# Engineering a nanobody against a DUF1330 domain-containing protein

The target is a DUF1330 domain-containing protein from Mycobacteriaceae.

Target sequence: MTTLEPATLERFVAADPDGPVVMLNLLRFVPGGADKYMQYIQQFNSTGVGERYGVTIVYAGVGDPPVVTTGGPDWDMVVVVSYPSRKHFVQMINDPDYRRFENLRTEALAATILQPTRPMQ

Starting nanobody, numbered sequentially rather than by an antibody scheme: DVQLVESGGGLVQAGGSLRLSCAASGFTFSRSFMYWGRQAPGKGREWVSFISDNGKLKAYASSVKGRFTISRDNAKNTLYLQMNNLKPEDTALYYCAKGPTFTFNPDSFSWGQGTQVTVSS

Predicted structure:
């Protein structure tokens, strides 16, 4: 998601203020978008933003055609990312270093879902 | 033990071509994301290209897109980089890499020893 409304972020944090969050990233690239998405990932490395906020990639995979669908795009990539809390995610997206490269993600994607989940125990 | 052995470097005139190879062993190559990187004198290591395990997804740094082609042969456990229309600024030590499970930290990548590419004007 390229632009997050403040009210949406407030509801997101309020739904589970202290617990960890696992974000499902469903990614469909524009033509040439894989290049931009890899540049986006490299910026986390070069700036240290990922380590700063405890960002952990739990899973990454290349999409095959879906077995069952009721519409929507085929996904090129699925990335599952863990954060220590929803506040850490909000702090990351407001970090000046992140904001300088966030457009690489926005420009890479023809479609996306960024779905928060709470880990089951 | 992960082993990555690069070859195919050399001296070439500007406008020329080289094909780099990377022989891999000590891990399941067919299930690994693979990378090419390079390091010019006095500079840090720079990402060049990425290829997914089955080759379906490929990505390139903007400086090489349209000139370099990454490929792999999973039956031979070999990664390739075809470099066309070489320029003096492509002069670098070229490394192949096996990253850990999709991470933001390049220090956690397994890198080969590198093969020198020198492009003369």
């Amino acid at each position: 998601m390229t632009t997050l409304e403040p009210a949406t972020l407030e509801r997101f944090v309020a739904a589970d203020p202290d617990g960890p969050v696992v974000m499902l990233n469903l990614l469909r690239f524009v033509p040439g978008g894989a290049d931009k998405y890899m540049q986006y990932i490299q910026q986390f490395n070069s700036t240290g933003v990922g380590e700063r906020y405890g960002v952990t990639i739990v899973y990454a995979g290349v999409g095959d055609p879906p077995v069952v669908t009721t519409g929507g795009p085929d996904w090129d990539m699925v990335v599952v990312v863990s954060y220590p809390s929803r506040k850490h995610f909000v702090q990351m997206i407001n970090d000046p270093d992140y904001r300088r490269f966030e457009n690489l993600r926005t420009e890479a994607l023809a479609a996306t879902i960024l779905q928060p989940t709470r880990p089951m125990q | 033990d992960v082993q990555l052995v690069e070859s195919g470097g050399g001296l070439v005139q500007a406008g020329g071509s080289l094909r780099l190879s990377c022989a891999a062993s000590g891990f399941t190559f067919s299930r690994s994301f693979m990378y090419w990187g390079r390091q010019a004198p006095g500079k840090g290591r720079e990402w060049v290209s990425f290829i997914s395990d089955n080759g379906k997804l490929k990505a390139y740094a903007s400086s090489v897109k349209g000139r370099f082609t990454i490929s792999r042969d999973n039956a031979k456990n070999t990664l390739y980089l075809q470099m066309n229309n070489l320029k003096p600024e492509d002069t670098a030590l070229y490394y192949c890499a096996k990253g850990p499970t999709f991470t933001f930290n390049p220090d956690s990548f397994s890198w080969g020893q590198g093969t020198q590419v020198t492009v003369s004007s």

All structures and binding effects described here are predicted by computation, not measured.

## Ser52 to Phe

The starting nanobody serves as the first template. Its Ser52, in CDR2, only grazes the target's Val62, and the first mutant swaps it for Phe.

Computed binding goes down sharply, and the template is kept. The mutant cannot be placed reliably on the target, perhaps because a phenyl ring needs far more room than serine leaves.

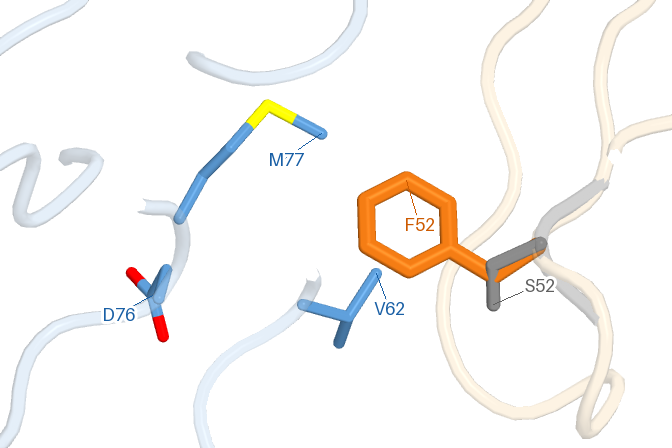
Ser52 to Phe, overlaid on the template's pose, with the old side chain gray, the new one orange and target Val62, Asp76 and Met77 blue. The close-ups each come from a single predicted structure, whose polar contacts are dashed; the description keeps to bonds found in a majority of the models.

## Pro106 to Gln

Pro106, in CDR3, makes only glancing contact with Asn45 on a target helix. This mutant replaces it with Gln.

Predicted binding is essentially unchanged, so proline stays. Gln106 hydrogen-bonds to target Gln42 and rests against Asn45, but such polar contacts may do little more than replace interactions with water.

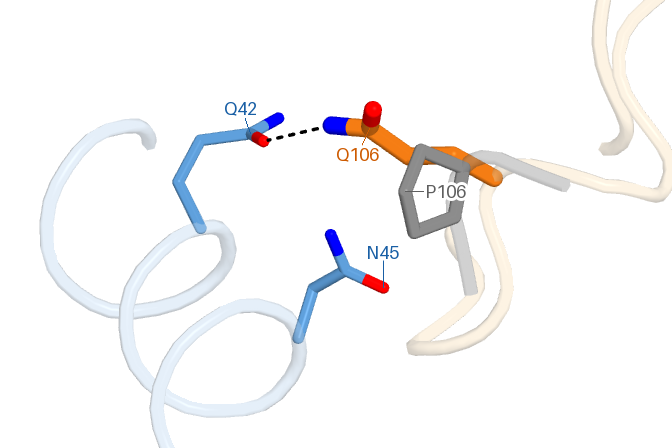
Pro106 to Gln, with target Gln42 and Asn45.

## Phe33 to Asp and Phe102 to Tyr

Phe33 in CDR1, which lies against target Val62, becomes Asp. Phe102 in CDR3, which sits among target Met38, Ile41, Ile57, Ala60 and Met77, becomes Tyr.

The pair is predicted to diminish binding greatly and is dropped. No dependable pose emerges. A carboxylate beside a valine is a plausible cause, although this mutant cannot separate the two swaps.

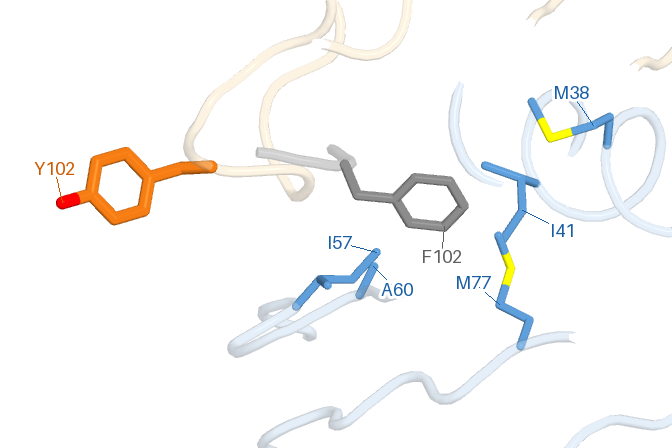
Phe102 to Tyr, overlaid on the template's pose, with target Met38, Ile41, Ile57, Ala60 and Met77.

## Lys56 to Arg and Phe104 to Leu

Lys56 in CDR2 touches target Val62 and hydrogen-bonds to the backbone of Gly63. Phe104 in CDR3 contacts target Ile41, Phe44, Gly50, Val55 and Ile57. They become Arg and Leu, respectively.

Computed binding holds about level, and the template stands. Arg56 keeps the backbone bond and forms a salt bridge with target Asp64. Leu104 no longer reaches either isoleucine, and the nanobody's Phe102 leaves target Met38. A gain may offset a loss, or both swaps may be nearly neutral.

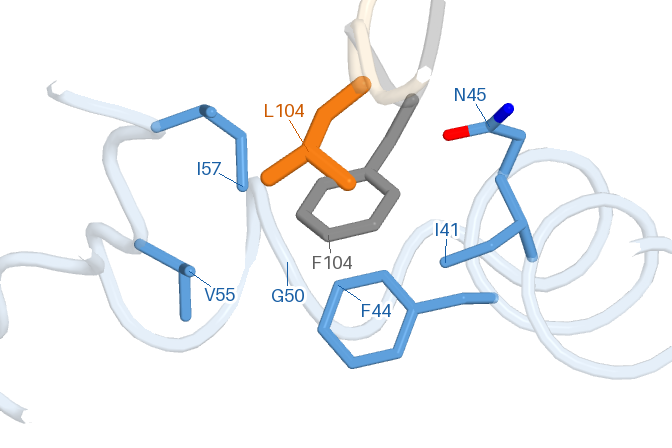
Phe104 to Leu, with target Ile41, Phe44, Gly50, Val55 and Ile57.

## Lys56 to Arg and Phe102 to Tyr

Arg again replaces Lys56 beside target Val62 and Gly63, while Tyr replaces Phe102 in the hydrophobic patch around target Ile41 and Met77.

This combination is predicted to boost binding and becomes the template. Arg56 bonds to the target's Gly63 backbone and pairs with Asp64. Tyr102 now lies on target Tyr59 and Ala60, possibly because its hydroxyl prefers a less buried site. The nanobody's Phe104 trades target Phe44, Val55 and Ile57 for Ala60, and its Ser52 settles against Val62. Neither swap can take sole credit, but the tolerance of Tyr102 points to Asp33 as the earlier problem.

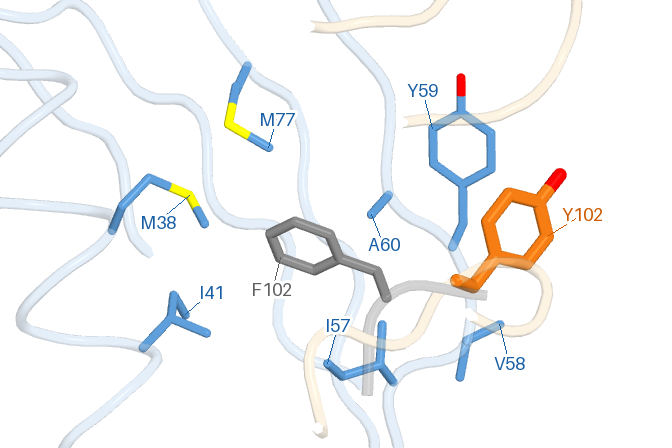
Phe102 to Tyr, with target Met38, Ile41, Ile57, Val58, Tyr59, Ala60 and Met77.

## Phe33 to Tyr and Ser108 to Tyr

Tyrosine replaces both Phe33, which leans on target Val62, and CDR3's Ser108, which has no stable contact with the target.

Computed binding goes up, and both swaps are carried forward. Tyr33 retains the Val62 contact and adds a hydrogen bond to that residue's backbone. Tyr108 finds no lasting partner, and Tyr102 slips off target Tyr59 and Ala60. The new bond is the likeliest explanation, though an indirect contribution from Tyr108 remains possible.

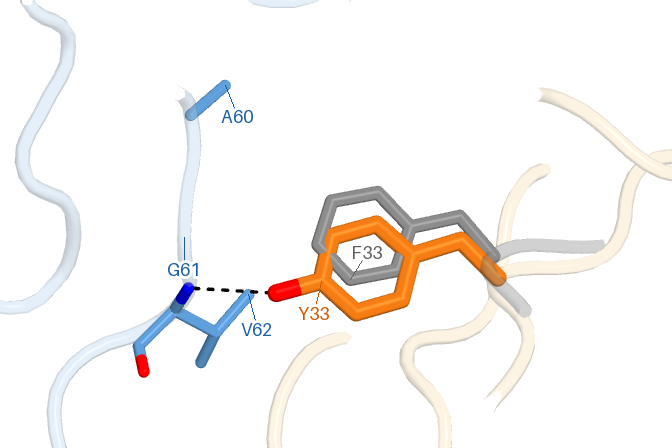
Phe33 to Tyr, with target Ala60, Gly61 and Val62.

## Asp107 to Lys

Asp107 in CDR3 makes no persistent contact with the target. Swapping it for Lys reverses its charge.

The reversal is predicted to boost binding, and Lys107 joins the template. It forms a salt bridge with target Glu51, probably turning repulsion between two acids into attraction. Elsewhere, the nanobody's Arg56 engages target Val62 and Asp64, and its Tyr102 returns to Tyr59.

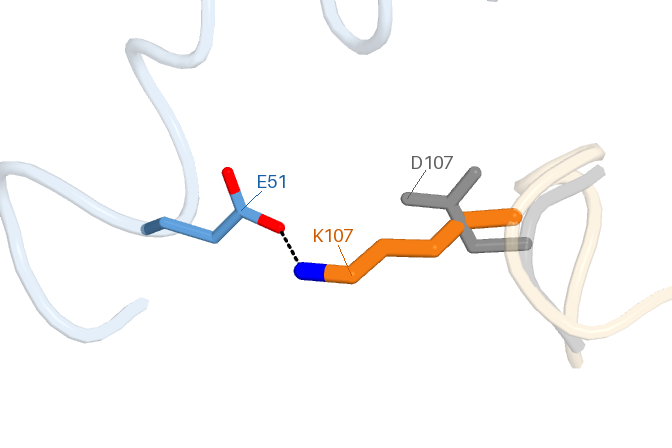
Asp107 to Lys, with target Glu51.

## Tyr33 to Asn

Tyr33 both rests on target Val62 and bonds to its backbone. Here it becomes the smaller, polar Asn.

Predicted binding goes down, so tyrosine remains. Asn33 scarcely reaches Val62, and the nanobody's Arg56 and Tyr102 lose contact with target Val62 and Ala60, respectively. Hydrogen-bonding capacity seems insufficient without the ring's reach and surface.

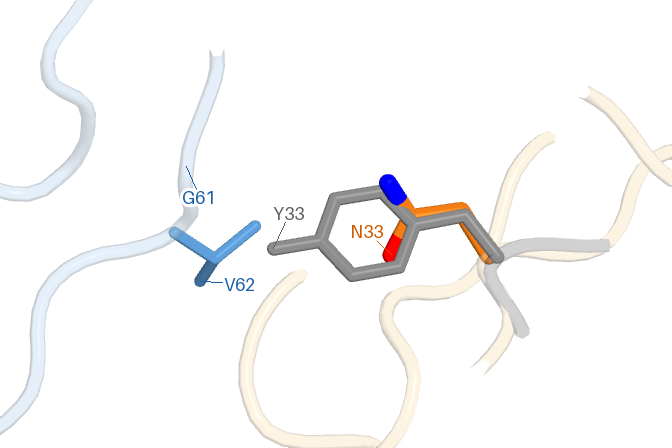
Tyr33 to Asn, with target Gly61 and Val62.

## Phe104 to Leu and Asn105 to His

Phe104 now contacts target Ile41, Ile57, Ala60 and Met77, and its backbone bonds to target Asn45. Its CDR3 neighbor Asn105 lies against that same asparagine. This mutant carries Leu104 and His105.

Computed binding goes down steeply, and the mutant is set aside. Leu104 keeps only Ile41 and the backbone bond, while His105 merely brushes Asn45. The nanobody's Leu57 picks up target Met77, but Arg56 leaves Val62. Leu104 is tolerated in the earlier pairing with Arg56, so the loss may reflect either His105 or a greater need for the ring in its shifted position.

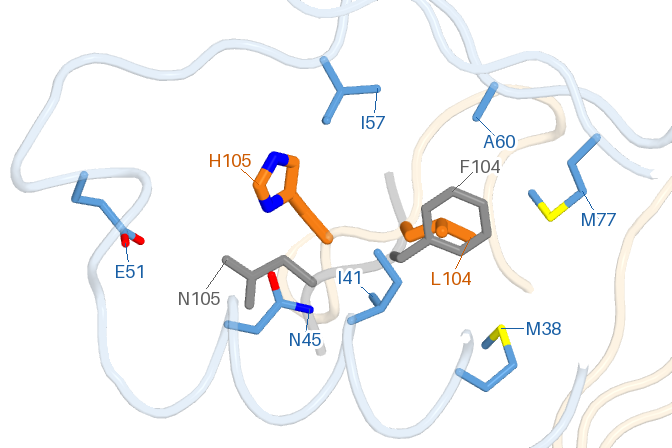
Phe104 to Leu and Asn105 to His, with target Ile41, Asn45, Ile57, Ala60 and Met77.

## Ser52 to Lys

Ser52, which sits against target Val62 in this template, is swapped for Lys.

The swap is predicted to diminish binding severely and is not kept. As with Phe here, the model finds no convincing pose. Two large side chains of very different chemistry give the same result, suggesting that space is the constraint.

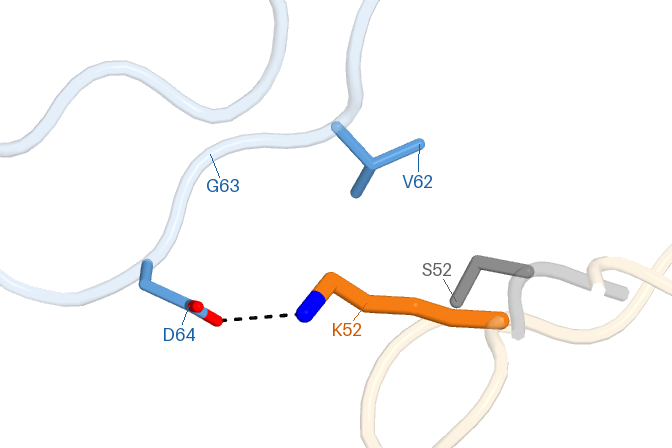
Ser52 to Lys, with target Val62, Gly63 and Asp64.

## Ser52 to Val and Tyr102 to Met

Val replaces Ser52 next to target Val62. Met replaces Tyr102, which now lies along the target strand at Val58, Tyr59 and Ala60.

Computed binding goes far down, leaving the template unchanged. Val52 still touches Val62, though Arg56 no longer does, and Met102 retains only Ala60. A flexible chain may cover the strand less well than a flat ring, and branching at position 52 could add a cost of its own.

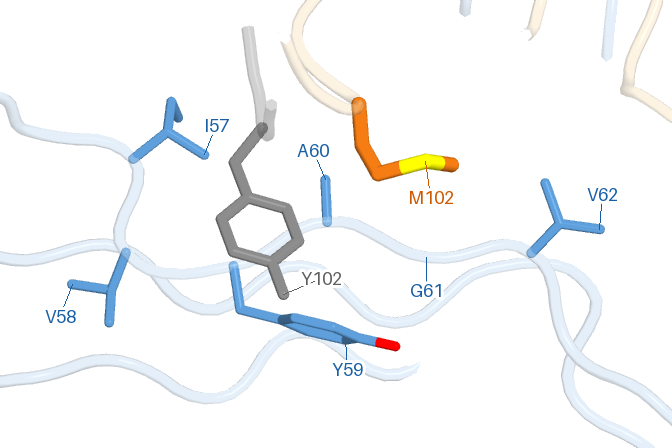
Tyr102 to Met, with the target strand from Ile57 through Val62.

## Tyr102 to Phe

Returning Tyr102 to Phe removes just the hydroxyl from the ring that covers target Val58, Tyr59 and Ala60.

This reversion is predicted to diminish binding, and Tyr102 stays. Phe102 holds only Tyr59, while Arg56 loses target Val62. The single swap isolates a benefit of the hydroxyl in this template. No hydrogen bond from it to the target is evident, so it may act by positioning the ring.

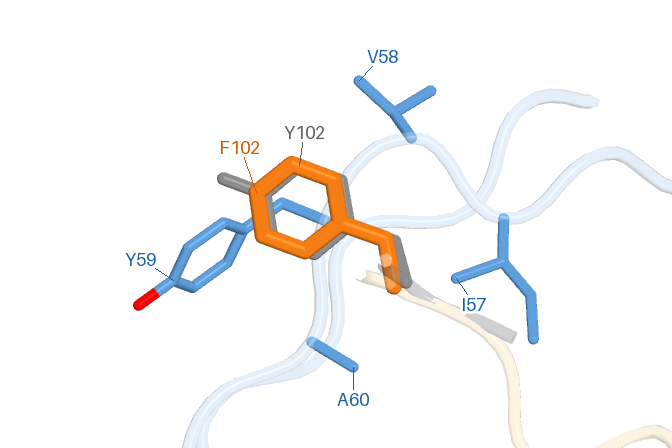
Tyr102 to Phe, with target Ile57, Val58, Tyr59 and Ala60.

## Tyr102 to Met and Asn105 to Tyr

Tyr102, on target Val58, Tyr59 and Ala60, becomes Met, and Asn105, against target Asn45, becomes Tyr.

Predicted binding goes down by a wide margin, and neither swap is adopted. Met102 only skims target Ile57, whereas Tyr105 reaches target Glu51 and bonds to the backbone of Val55. Target Met77 passes from the nanobody's Phe104 to its Leu57, and Arg56 leaves Val62. Both Met102 mutants fare poorly, which implicates the missing ring, although each carries a second swap.

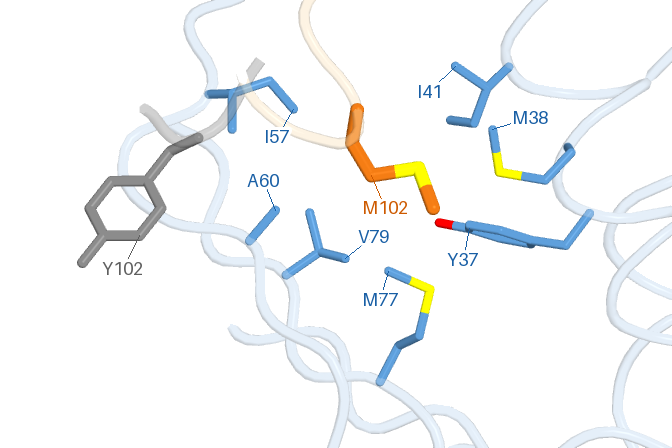
Tyr102 to Met, with the template overlaid on the mutant's pose near target Met38, Ile41, Ile57, Ala60 and Met77.

## Pro100 to Ala

Pro100 in CDR3 has no regular contact with the target. This mutant puts Ala in its place.

Computed binding goes up, making this mutant the template. Ala100 also lacks a stable target contact, and Arg56 loses target Val62, so the contacts do not explain the gain. Releasing proline's backbone constraint might let the loop settle more comfortably.

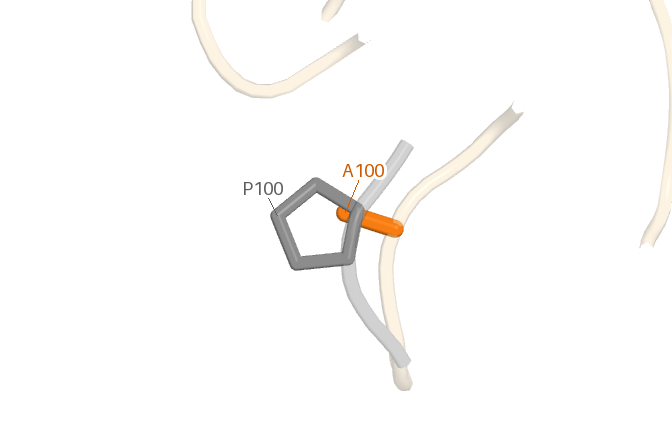
Pro100 to Ala, with no target residue near enough to be drawn.

## Phe104 to His and Asn105 to Asp

His replaces Phe104 amid target Ile41, Ile57, Ala60 and Met77, while Asp replaces Asn105 beside target Asn45.

Together the swaps are predicted to diminish binding, and the template is retained. His104 touches only target Met38 and Ile41 and loses the backbone bond to Asn45. Asp105 stays against Asn45, but the nanobody's Pro106 leaves it, Ser52 leaves target Val62, and Leu57 gains Met77. A polar ring probably suits this hydrophobic patch less well, though Asp105 may share the blame.

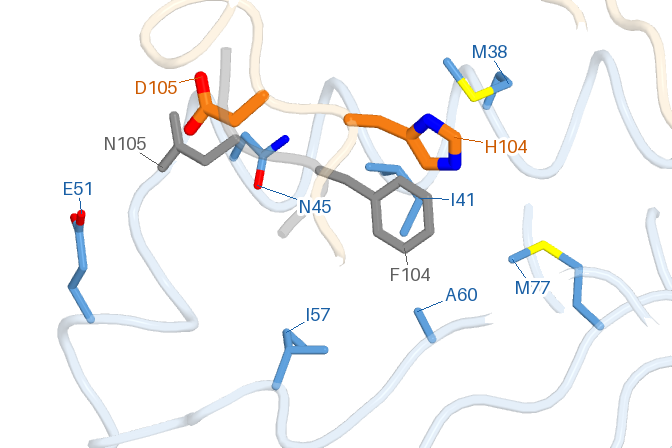
Phe104 to His and Asn105 to Asp, with target Met38, Ile41, Asn45, Ile57, Ala60 and Met77.

## The resulting nanobody

The best design carries Phe33 to Tyr, Lys56 to Arg, Pro100 to Ala, Phe102 to Tyr, Asp107 to Lys and Ser108 to Tyr. Its computed binding is far above that of the start, and its interface is modelled with confidence.

Final sequence: DVQLVESGGGLVQAGGSLRLSCAASGFTFSRSYMYWGRQAPGKGREWVSFISDNGRLKAYASSVKGRFTISRDNAKNTLYLQMNNLKPEDTALYYCAKGATYTFNPKYFSWGQGTQVTVSS

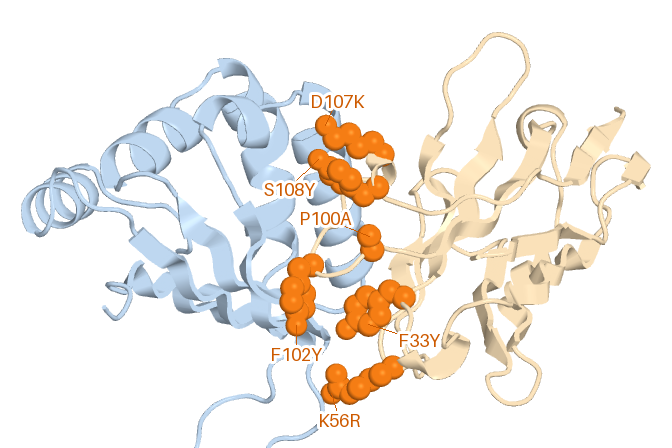
The final complex, with the target pale blue, the nanobody pale orange and the side chains that differ from the start as orange spheres.

## What this target wants from a binder

The predictions favor aromatic side chains along the target strand from Ile57 to Val62. The nanobody's Tyr33 supplies both packing and a backbone hydrogen bond at Val62, Tyr102 covers Val58 through Ala60, and Phe104 occupies the hydrophobic patch between helix and sheet.

Near the target's acidic residues, they favor positive charge, most clearly Lys107 opposite Glu51. Arg56 bonds to the target's Gly63 backbone, but its salt bridge with Asp64 is absent from the final model and its benefit is never isolated. Ala is preferred to Pro at position 100, while the value of Tyr108 is unknown.

The nanobody's Trp47, Phe50, Leu57 and Ala59 together cover target Phe29, Ala34 and Met38, and its Tyr60 backbone and Lys65 hold target Asp35. Alternatives at these positions are untested.

The predictions argue against bulk at nanobody position 52, a short polar residue at 33 and removal of the hydroxyl at 102. On the weaker evidence of paired swaps, they also discourage Met at 102 and replacing Phe104 and Asn105 together.